Q: The target is the bacterial bifunctional protein FolD, and the binder is a 63-residue minibinder.
Target sequence: MTEEELLACVDRLNNDTDVDGFIIQLPLPAHINKQRIIERIDYRKDVDGFHPVNVGRLAIGLPCYISATPLGILTLMRRYGIKTSGKKCVILGRSNIVGKPMSQLMMQKHYGDTTVTVCHSHSANLEEECRQADILIAAIGKPEFVKADMVKEGAVVIDVGTTRVPDPTRKSGFRLCGDVRFDEVASKCSYITPVPGGVGPMTICMLMLNTLAAGKKAYYD
Starting binder sequence: MDEEEDFLKKFSKKSLNSEERFELIKKLFKKEGMEDELEGDDAKHLKAYFVYFYFENKFKFFN

Backbone model:
């Protein structure tokens, strides 16, 4: 399939009055410009929340589709009764998919209402920032990067990592590995999410809620 | 292994009606303890309105 063929498919979906929302599953092959495809999607049907209109509306607090992973993380914390307001939240990673939208959700009054620090590979004091976190969100894409000496007692640790590592004991030949070394960090935490079985399933639930919202025309006419 | 991908593949089948799609959502939400997030009439909104597209035409989109 060429980029032009995929764009034509997007145009058909945009114009189909029986389609309230759709996603184009990433990653795309190297010959297709991902951003060109994303920007072609009608932002009113962008249930993934990656179109720049939804990204911008999230940033300024307007109704919009919020990407599923950041939304799922916040929903998880709320459903476990984790109080976030006024807490220190450290986010490891600054991707368009997780880190950036997560920082917007966690800083905003109506969502996390936290003090947010975003760390990345060029952060000079990364480990010390992690040690100060009441809430640590690990989305850096490095298996078992977060270790016990990076986490304070009683912290909430959310592991977003989904690195596929070889595992010949599995039918697929691989297993999912998180960014947090669970076996040494978990005993220090008030709450910790596992990989798999933590953030991933919640992400799909949030995508289904966005899809239902599209069908209800909750955010756009 | 990719249970989330398998769910999306199944959910996106064109042959499903809205009630069948909503049953898949209910099973997922029950498994995750999220069933209180669903309303009893939500199936009506899925009948005409949700499409999942997967690259290389491995999945058909819209009902």
């Amino acid at each position: 399939m060429t980029e032009e063929e995929l764009l034509a498919c997007v145009d058909r979906l945009n114009n189909d009055t029986d389609v309230d929302g759709f996603i184009i599953q990433l990653p795309l092959p190297a010959h297709i410009n991902k951003q060109r495809i994303i920007e072609r999607i009608d932002y009113r049907k962008d249930v993934d929340g990656f179109h720049p209109v939804n990204v911008g509306r999230l940033a300024i607090g307007l109704p919009c589709y919020i990407s599923a992973t950041p939304l799922g993380i916040l929903t998880l914390m709320r459903r476990y009764g984790i109080k976030t307001s006024g807490k220190k939240c450290v986010i490891l990673g600054r991707s368009n998919i997780v880190g950036k939208p997560m920082s917007q959700l966690m800083m905003q009054k109506h969502y996390g209402d936290t003090t947010v620090t975003v760390c990345h590979s060029h952060s000079a004091n990364l480990e010390e920032e992690c040690r100060q976190a009441d809430i640590l969100i690990a989305a850096i894409g490095k298996p078992e990067f977060v270790k016990a000496d990076m986490v304070k007692e009683g912290a909430v640790v959310i592991d977003v990592g989904t690195t596929r590592v070889p595992d010949p004991t599995r039918k697929s030949g691989f297993r999912l590995c998180g960014d947090v070394r669970f076996d040494e960090v978990a005993s220090k935490c008030s709450y910790i999410t596992p990989v798999p079985g933590g953030v991933g399933p919640m992400t799909i639930c949030m995508l289904m809620l966005n899809t239902l919202a599209a069908g209800k025309k909750a955010y756009y006419d | 292994m990719d249970e989330e991908e398998d769910f999306l593949k199944k959910f996106s089948k064109k042959s499903l009606n809205s009630e069948e799609r909503f049953e898949l959502i209910k099973k997922l939400f029950k498994k995750e303890g999220m069933e209180d997030e669903l309303e009893g009439d939500d199936a009506k909104h899925l009948k005409a309105y949700f499409v999942y597209f997967y690259f290389e035409n491995k999945f058909k989109f819209f009902n």
All structures and all effects on binding discussed here come from a structure prediction model's scoring of the interface, not from measurement. The first round joins two replacements near the binder's C-terminus, K58→D in a loop and F59→K in strand 2. Neither original side chain holds a lasting contact with the target. What happens?

A: The pair is predicted to improve binding, so D58 and K59 enter the reference. Yet neither new side chain settles on the target either, so the contacts don't explain the gain. One possibility is that a charged lysine suits an exposed position better than a greasy phenylalanine.

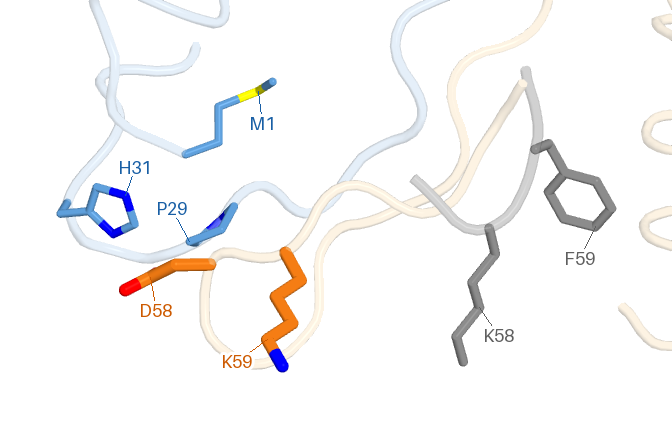
The binder's K58→D/F59→K, with old side chains in gray, new ones in orange and the target's M1, P29 and H31 in blue; the old binder is laid onto the new pose. In every panel, a dashed line is a polar contact in that particular model; the description keeps to bonds found in a majority of the models.

Q: The next round is L8→E/F29→E. In the reference, the binder's L8, in helix 1, rests on the target's I204, while F29, in helix 2, covers the target's C205, M208 and L209. How does the pair fare?

A: It is predicted to be severely damaging, and the reference stays as it was. The model no longer places the binder with any assurance, so no new contacts can be read. The likely reason is that both glutamates put negative charge where the target offers mostly greasy side chains. The round can't say which replacement does more harm.

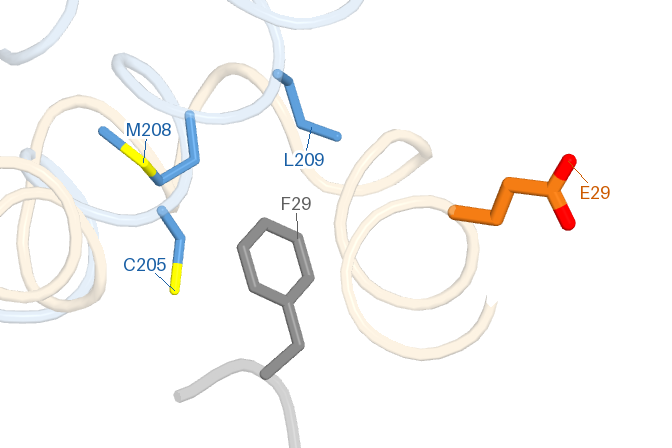
The binder's F29→E beside the target's C205, M208 and L209, with the variant laid onto the earlier design's pose.

Q: Now two loop positions, D42→S/Y49→R. The binder's D42 forms a salt bridge with the target's K216, and Y49 only grazes the target's G21. Does the exchange help?

A: It is predicted to be tolerated, with binding about level, so the reference keeps D42 and Y49. S42 loses the salt bridge and finds no lasting contact. R49 lies along the target's D18 and V19, and its backbone pairs with D20 and G21. Perhaps the attraction between arginine and the acidic D18 offsets what S42 gives up.

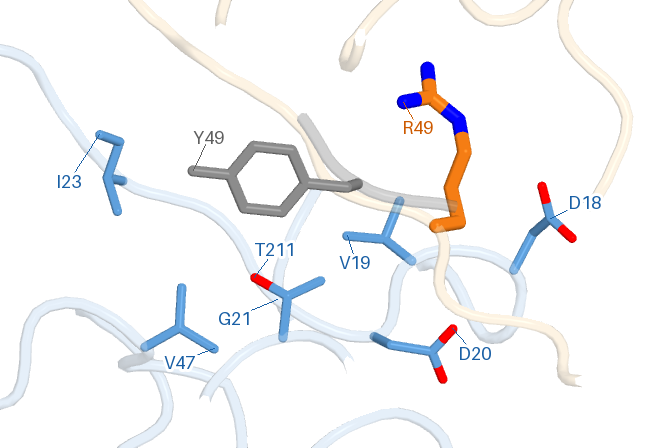
The binder's Y49→R with the target's D18, V19, D20, G21, I23, V47 and T211.

Q: Three replacements come together next: D41→H in a loop, F53→I in strand 1 and F62→E in strand 2. The binder's D41 and F62 have no steady partner, and F53 makes only slight contact with the target's Q25. What is the outcome?

A: The trio is predicted to be advantageous, and all three join the reference. H41 now rests on the target's L212 and K216. I53 pairs through its backbone with the target's I23 and Q25 and lies on I24, while E62 forms a salt bridge with the target's R12. Salt bridges from the binder's E39 and D42 to the target's K216 disappear, so the new contacts presumably outweigh them. The round doesn't divide the credit.

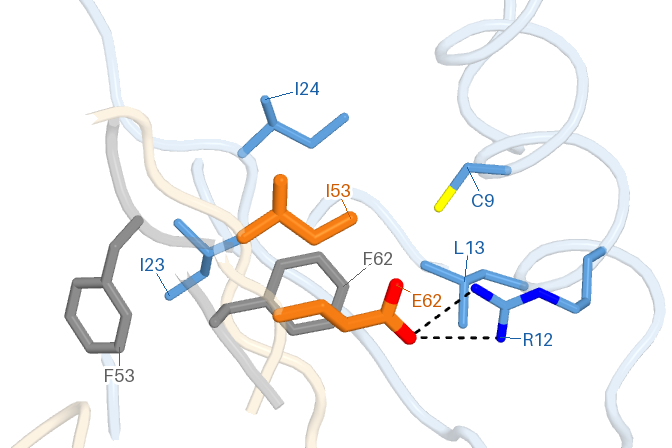
The binder's F53→I and F62→E near the target's C9, R12, L13, I23 and I24, with the old binder laid onto the new pose.

Q: With those in place, the next round is K47→R/D58→K, both in loops. The binder's K47 has a salt bridge with the target's D20, and D58 now touches the target's P29. Are these contacts needed?

A: Apparently not: the pair is predicted to be tolerated, with no real change, and the reference stands. The side chain of R47 leaves D20 and hydrogen-bonds to the backbone of the target's G215, while K58 has no steady contact. Arginine keeps the positive charge of lysine, which may be why the loop adapts.

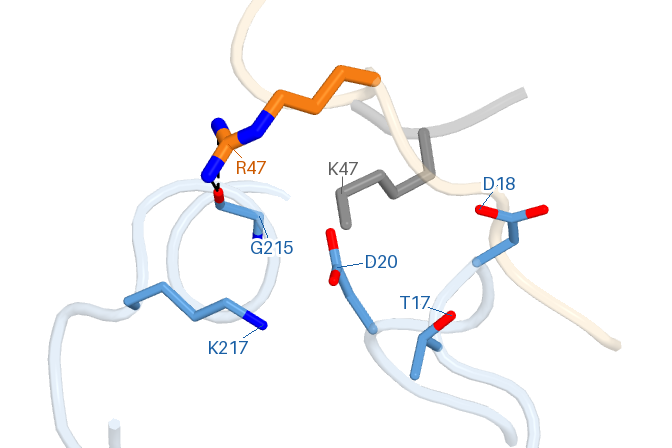
The binder's K47→R with the target's T17, D18, D20, G215 and K217.

Q: Another triple follows: H41→D/D58→K/E62→F. In the reference, the binder's H41 rests on the target's L212 and K216, D58 on P29, and E62 is bridged to R12. What does the prediction say?

A: It is predicted to impair binding, and the reference is kept. None of the three new side chains holds a steady contact, though the binder's D42 regains its salt bridge with the target's K216. D58→K was tolerated beside K47→R, so the loss more likely comes from positions 41 and 62, possibly through the missing charge pair with R12. Those two remain unseparated.

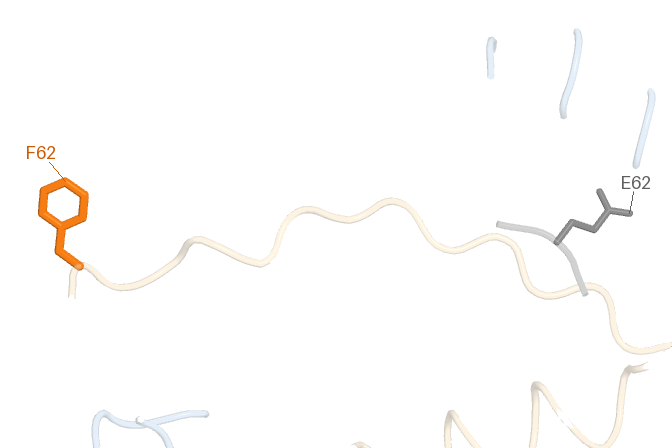
The binder's E62→F, with the old binder laid onto the new pose and no target residue close enough to be drawn.

Q: Next is F55→M/D58→M. The binder's F55, at the end of strand 1, sits among the target's M1, L6, L28 and P29, and D58 touches P29. Can methionine serve at both?

A: The pair is predicted to be tolerated, about equal to the reference, which doesn't change. M55 still covers the target's L28 and P29, and M58 reaches L6. Methionine is greasy too, which probably lets it stand in for phenylalanine against these side chains.

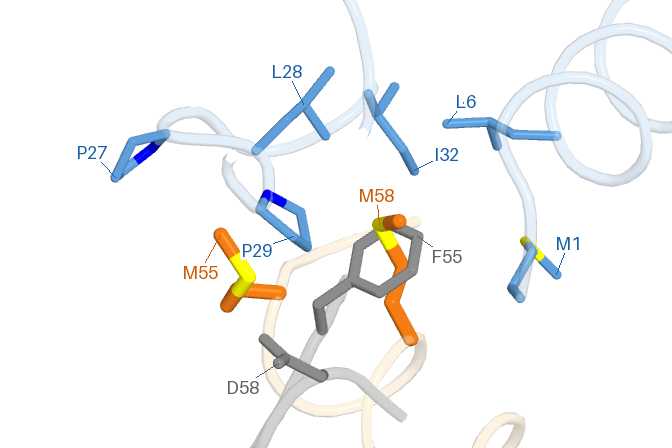
The binder's F55→M and D58→M with the target's M1, L6, P27, L28, P29 and I32.

Q: The next round is H45→D/I53→V. The binder's H45, in a loop, rests on the target's K216. I53, in strand 1, pairs through its backbone with the target's I23 and Q25 and touches I24. What follows?

A: Predicted binding stays level, so the reference is unchanged. D45 lies against the target's L212 and K216, and V53 repeats every contact of I53. Valine is only slightly smaller than isoleucine and equally greasy, a likely reason the strand takes it so easily.

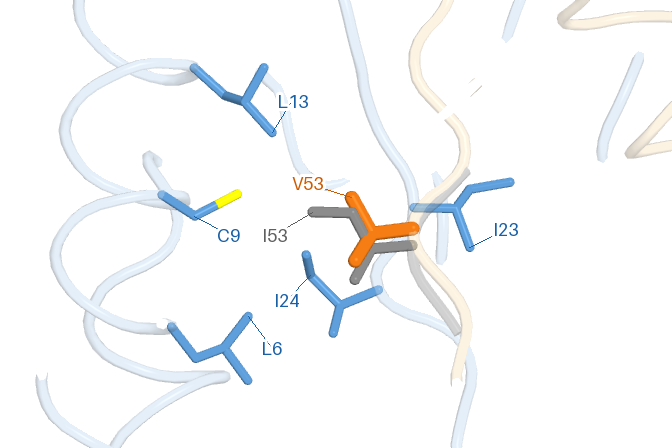
The binder's I53→V with the target's L6, C9, L13, I23 and I24.

Q: K47→N/Y52→L comes next. The binder's K47 has its salt bridge with the target's D20, and Y52, in strand 1, touches the target's I23 and Q25, with a hydrogen bond to Q25. Is losing both polar links costly?

A: Not by this prediction: the pair is tolerated, with no clear shift, and the reference remains. N47 has no steady contact, and L52 keeps only I23. Neither polar link seems essential, perhaps because leucine preserves the greasy contact.

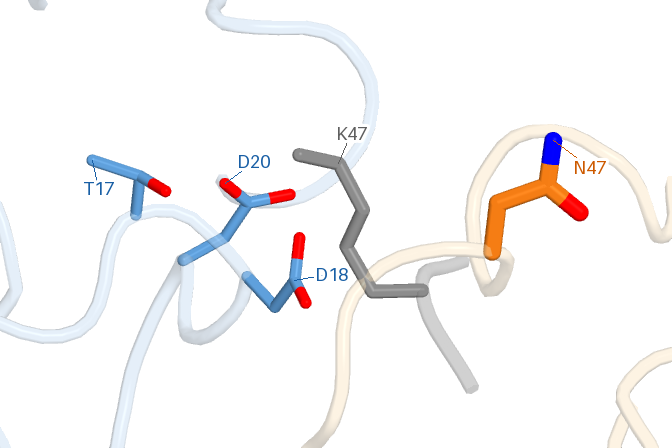
The binder's K47→N with the target's T17, D18 and D20.

Q: Now L28→F/F55→Y. The binder's L28, in helix 2, rests on the target's I204 and C205; F55 is still among M1, L6, L28 and P29. Does a larger ring or an added hydroxyl matter?

A: The pair is predicted to be neutral, so the reference keeps L28 and F55. F28 extends its contact to the target's P201 as well as I204 and C205. Y55 holds L6, L28 and P29 and gains I32 in place of M1. Both newcomers are aromatic and largely greasy, which probably suits these surfaces.

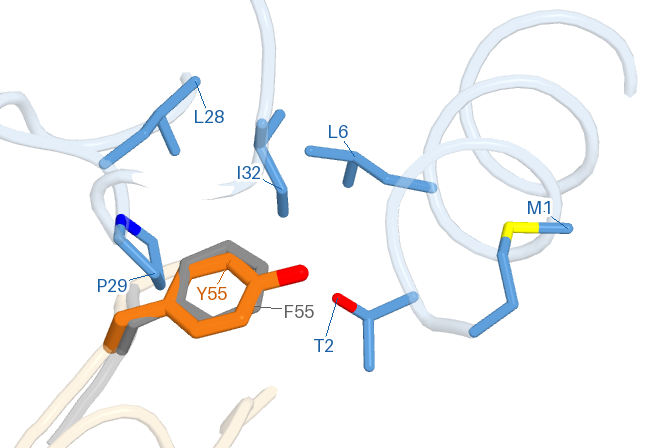
The binder's F55→Y with the target's M1, T2, L6, L28, P29 and I32.

Q: The same strand position returns in H45→D/F55→I. The binder's H45 rests on the target's K216, and F55 has the neighbors just described for the reference. Can it do without an aromatic ring?

A: In this pairing, yes: the replacements are predicted to be tolerated, at about the reference's level, and aren't carried forward. D45 stays against the target's K216, and I55 still touches M1, L6 and P29. As with methionine, a greasy side chain seems to be enough here.

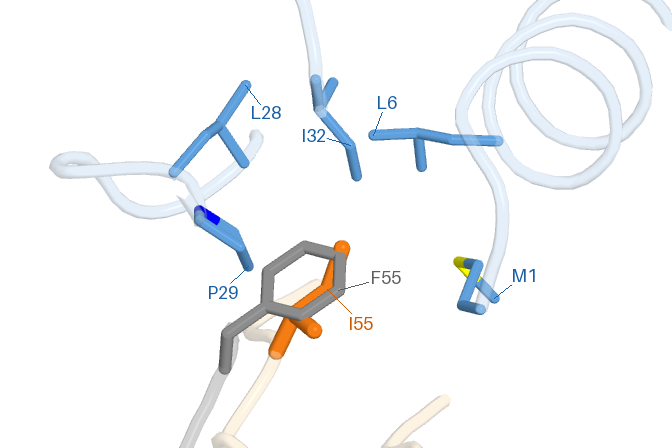
The binder's F55→I with the target's M1, L6, L28, P29 and I32.

Q: Next, E4→K/Y49→R. The binder's E4, in helix 1, lies on the target's G200 and I204, and Y49 rests on D18. R49 has appeared before, beside S42. How does it do with K4?

A: This pair is predicted to improve binding, and both replacements enter the reference. The contacts don't explain why. K4 keeps only the target's I204, and R49 pairs through its backbone with D18 while its side chain sits near the like-charged R12, which should be unfavorable if anything. With no variant separating them, the credit stays shared.

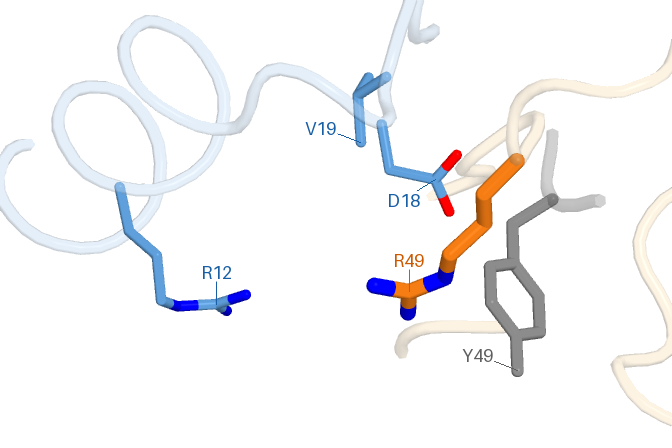
The binder's Y49→R with the target's R12, D18 and V19.

Q: On that new reference comes I25→V/H45→D. The binder's I25, in helix 2, touches the target's M208 and L212, and H45 again rests on K216. Does trimming the helix cost anything?

A: Nothing noticeable: the pair is predicted to be tolerated, and the reference holds. V25 keeps M208 but drops L212, while D45 touches both L212 and K216. Valine remains greasy, which may be what this spot mainly asks for.

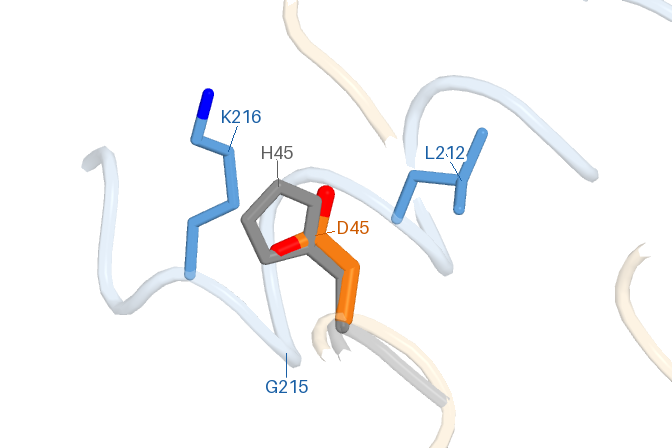
The binder's H45→D with the target's L212, G215 and K216.

Q: F50→A/F55→I is next. The binder's F50, in the loop before strand 1, lies on the target's I23 and T211. F55 now touches I32 as well as M1, L6, L28 and P29. What is predicted?

A: The pair is predicted to be severely damaging, and the reference is retained. A50 has only marginal contact with the target's G21 and T211, whereas I55 keeps L6, L28 and P29. Contacts elsewhere go too, including those of the binder's E5 with Q25 and L8 with I23. Since F55→I was tolerated beside H45→D, suspicion falls on F50→A, probably because alanine is too small to fill the phenylalanine's place.

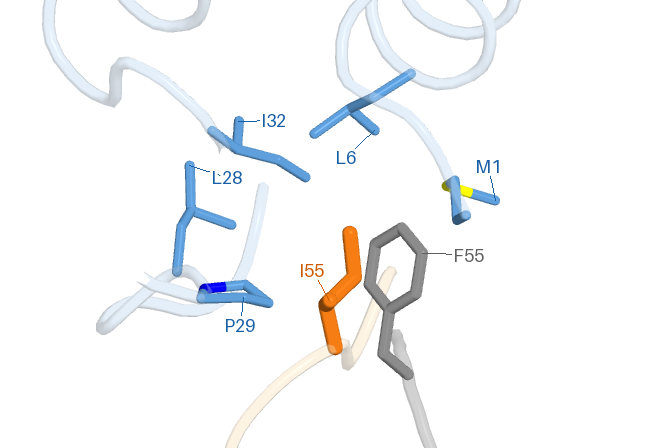
The binder's F55→I with the target's M1, L6, L28, P29 and I32.

Q: Then M34→L/A48→G. The binder's M34, in helix 3, rests on the target's R79 and M202; A48, in a loop, rests on D20. Do these small changes register?

A: Hardly: the pair is predicted to be tolerated, with binding about the same, so the reference stays put. L34 keeps R79 and M202 and adds C205, while G48 only skims D18 and D20. Leucine and methionine are both greasy and similar in size, which likely explains the easy swap at 34.

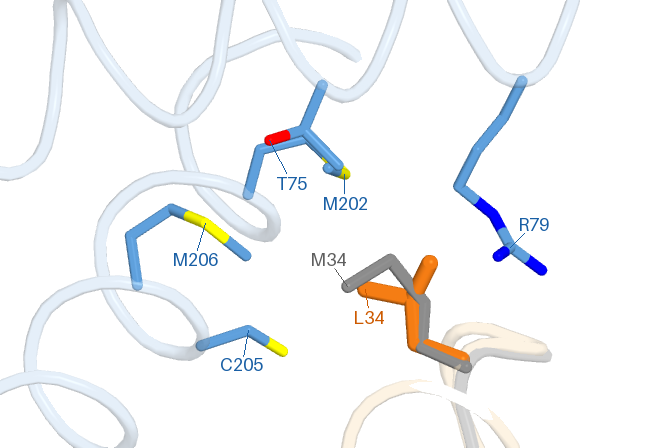
The binder's M34→L with the target's T75, R79, M202, C205 and M206.

Q: Which design is the best overall, then?

A: It is the reference set by E4→K/Y49→R, which also carries D41→H, F53→I, K58→D, F59→K and F62→E. It is predicted to bind far better than the starting design.
Best binder sequence: MDEKEDFLKKFSKKSLNSEERFELIKKLFKKEGMEDELEGHDAKHLKARFVYIYFENDKKFEN

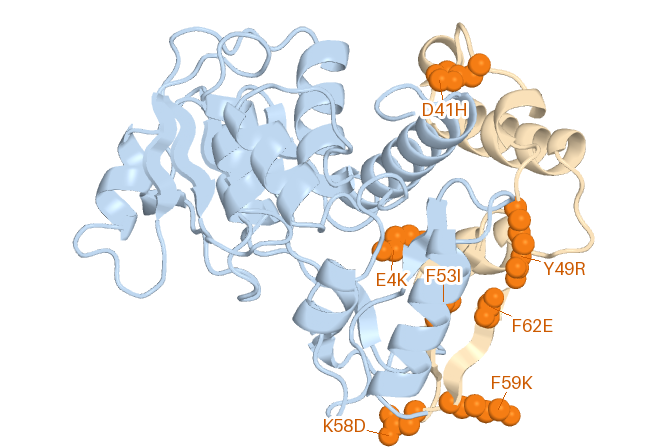
The whole final complex, with the target in pale blue, the binder in pale orange and the side chains that differ from the start as orange spheres.

Q: What does this target want from a binder?

A: The predictions favor a greasy core. The binder's helices 1 and 2 should present greasy side chains to the target's I204, C205, M208 and L209. Acids at 8 and 29 together are to be avoided, while phenylalanine at 28 and valine at 25 pass. Position 50 appears to need a bulky side chain such as phenylalanine against the target's I23 and T211, though the evidence against alanine comes from a pair.

In strand 1, position 53 accepts isoleucine or valine, with backbone pairing to the target's I23 and Q25. Position 55 takes phenylalanine, tyrosine, methionine or isoleucine, so it needs greasiness more than one exact shape.

Around the edge, histidine at 41 and glutamate at 62, facing the target's K216 and R12, are favored as a set; reverting both is predicted to hurt, but their shares are unknown. Lysine at 4 and arginine at 49 are likewise supported only together. Positions 45, 47 and 58 tolerate several side chains, so their individual contacts look dispensable. The salt bridges from the binder's D36 and E37 to the target's R79 were never tested by replacement, so their importance remains open.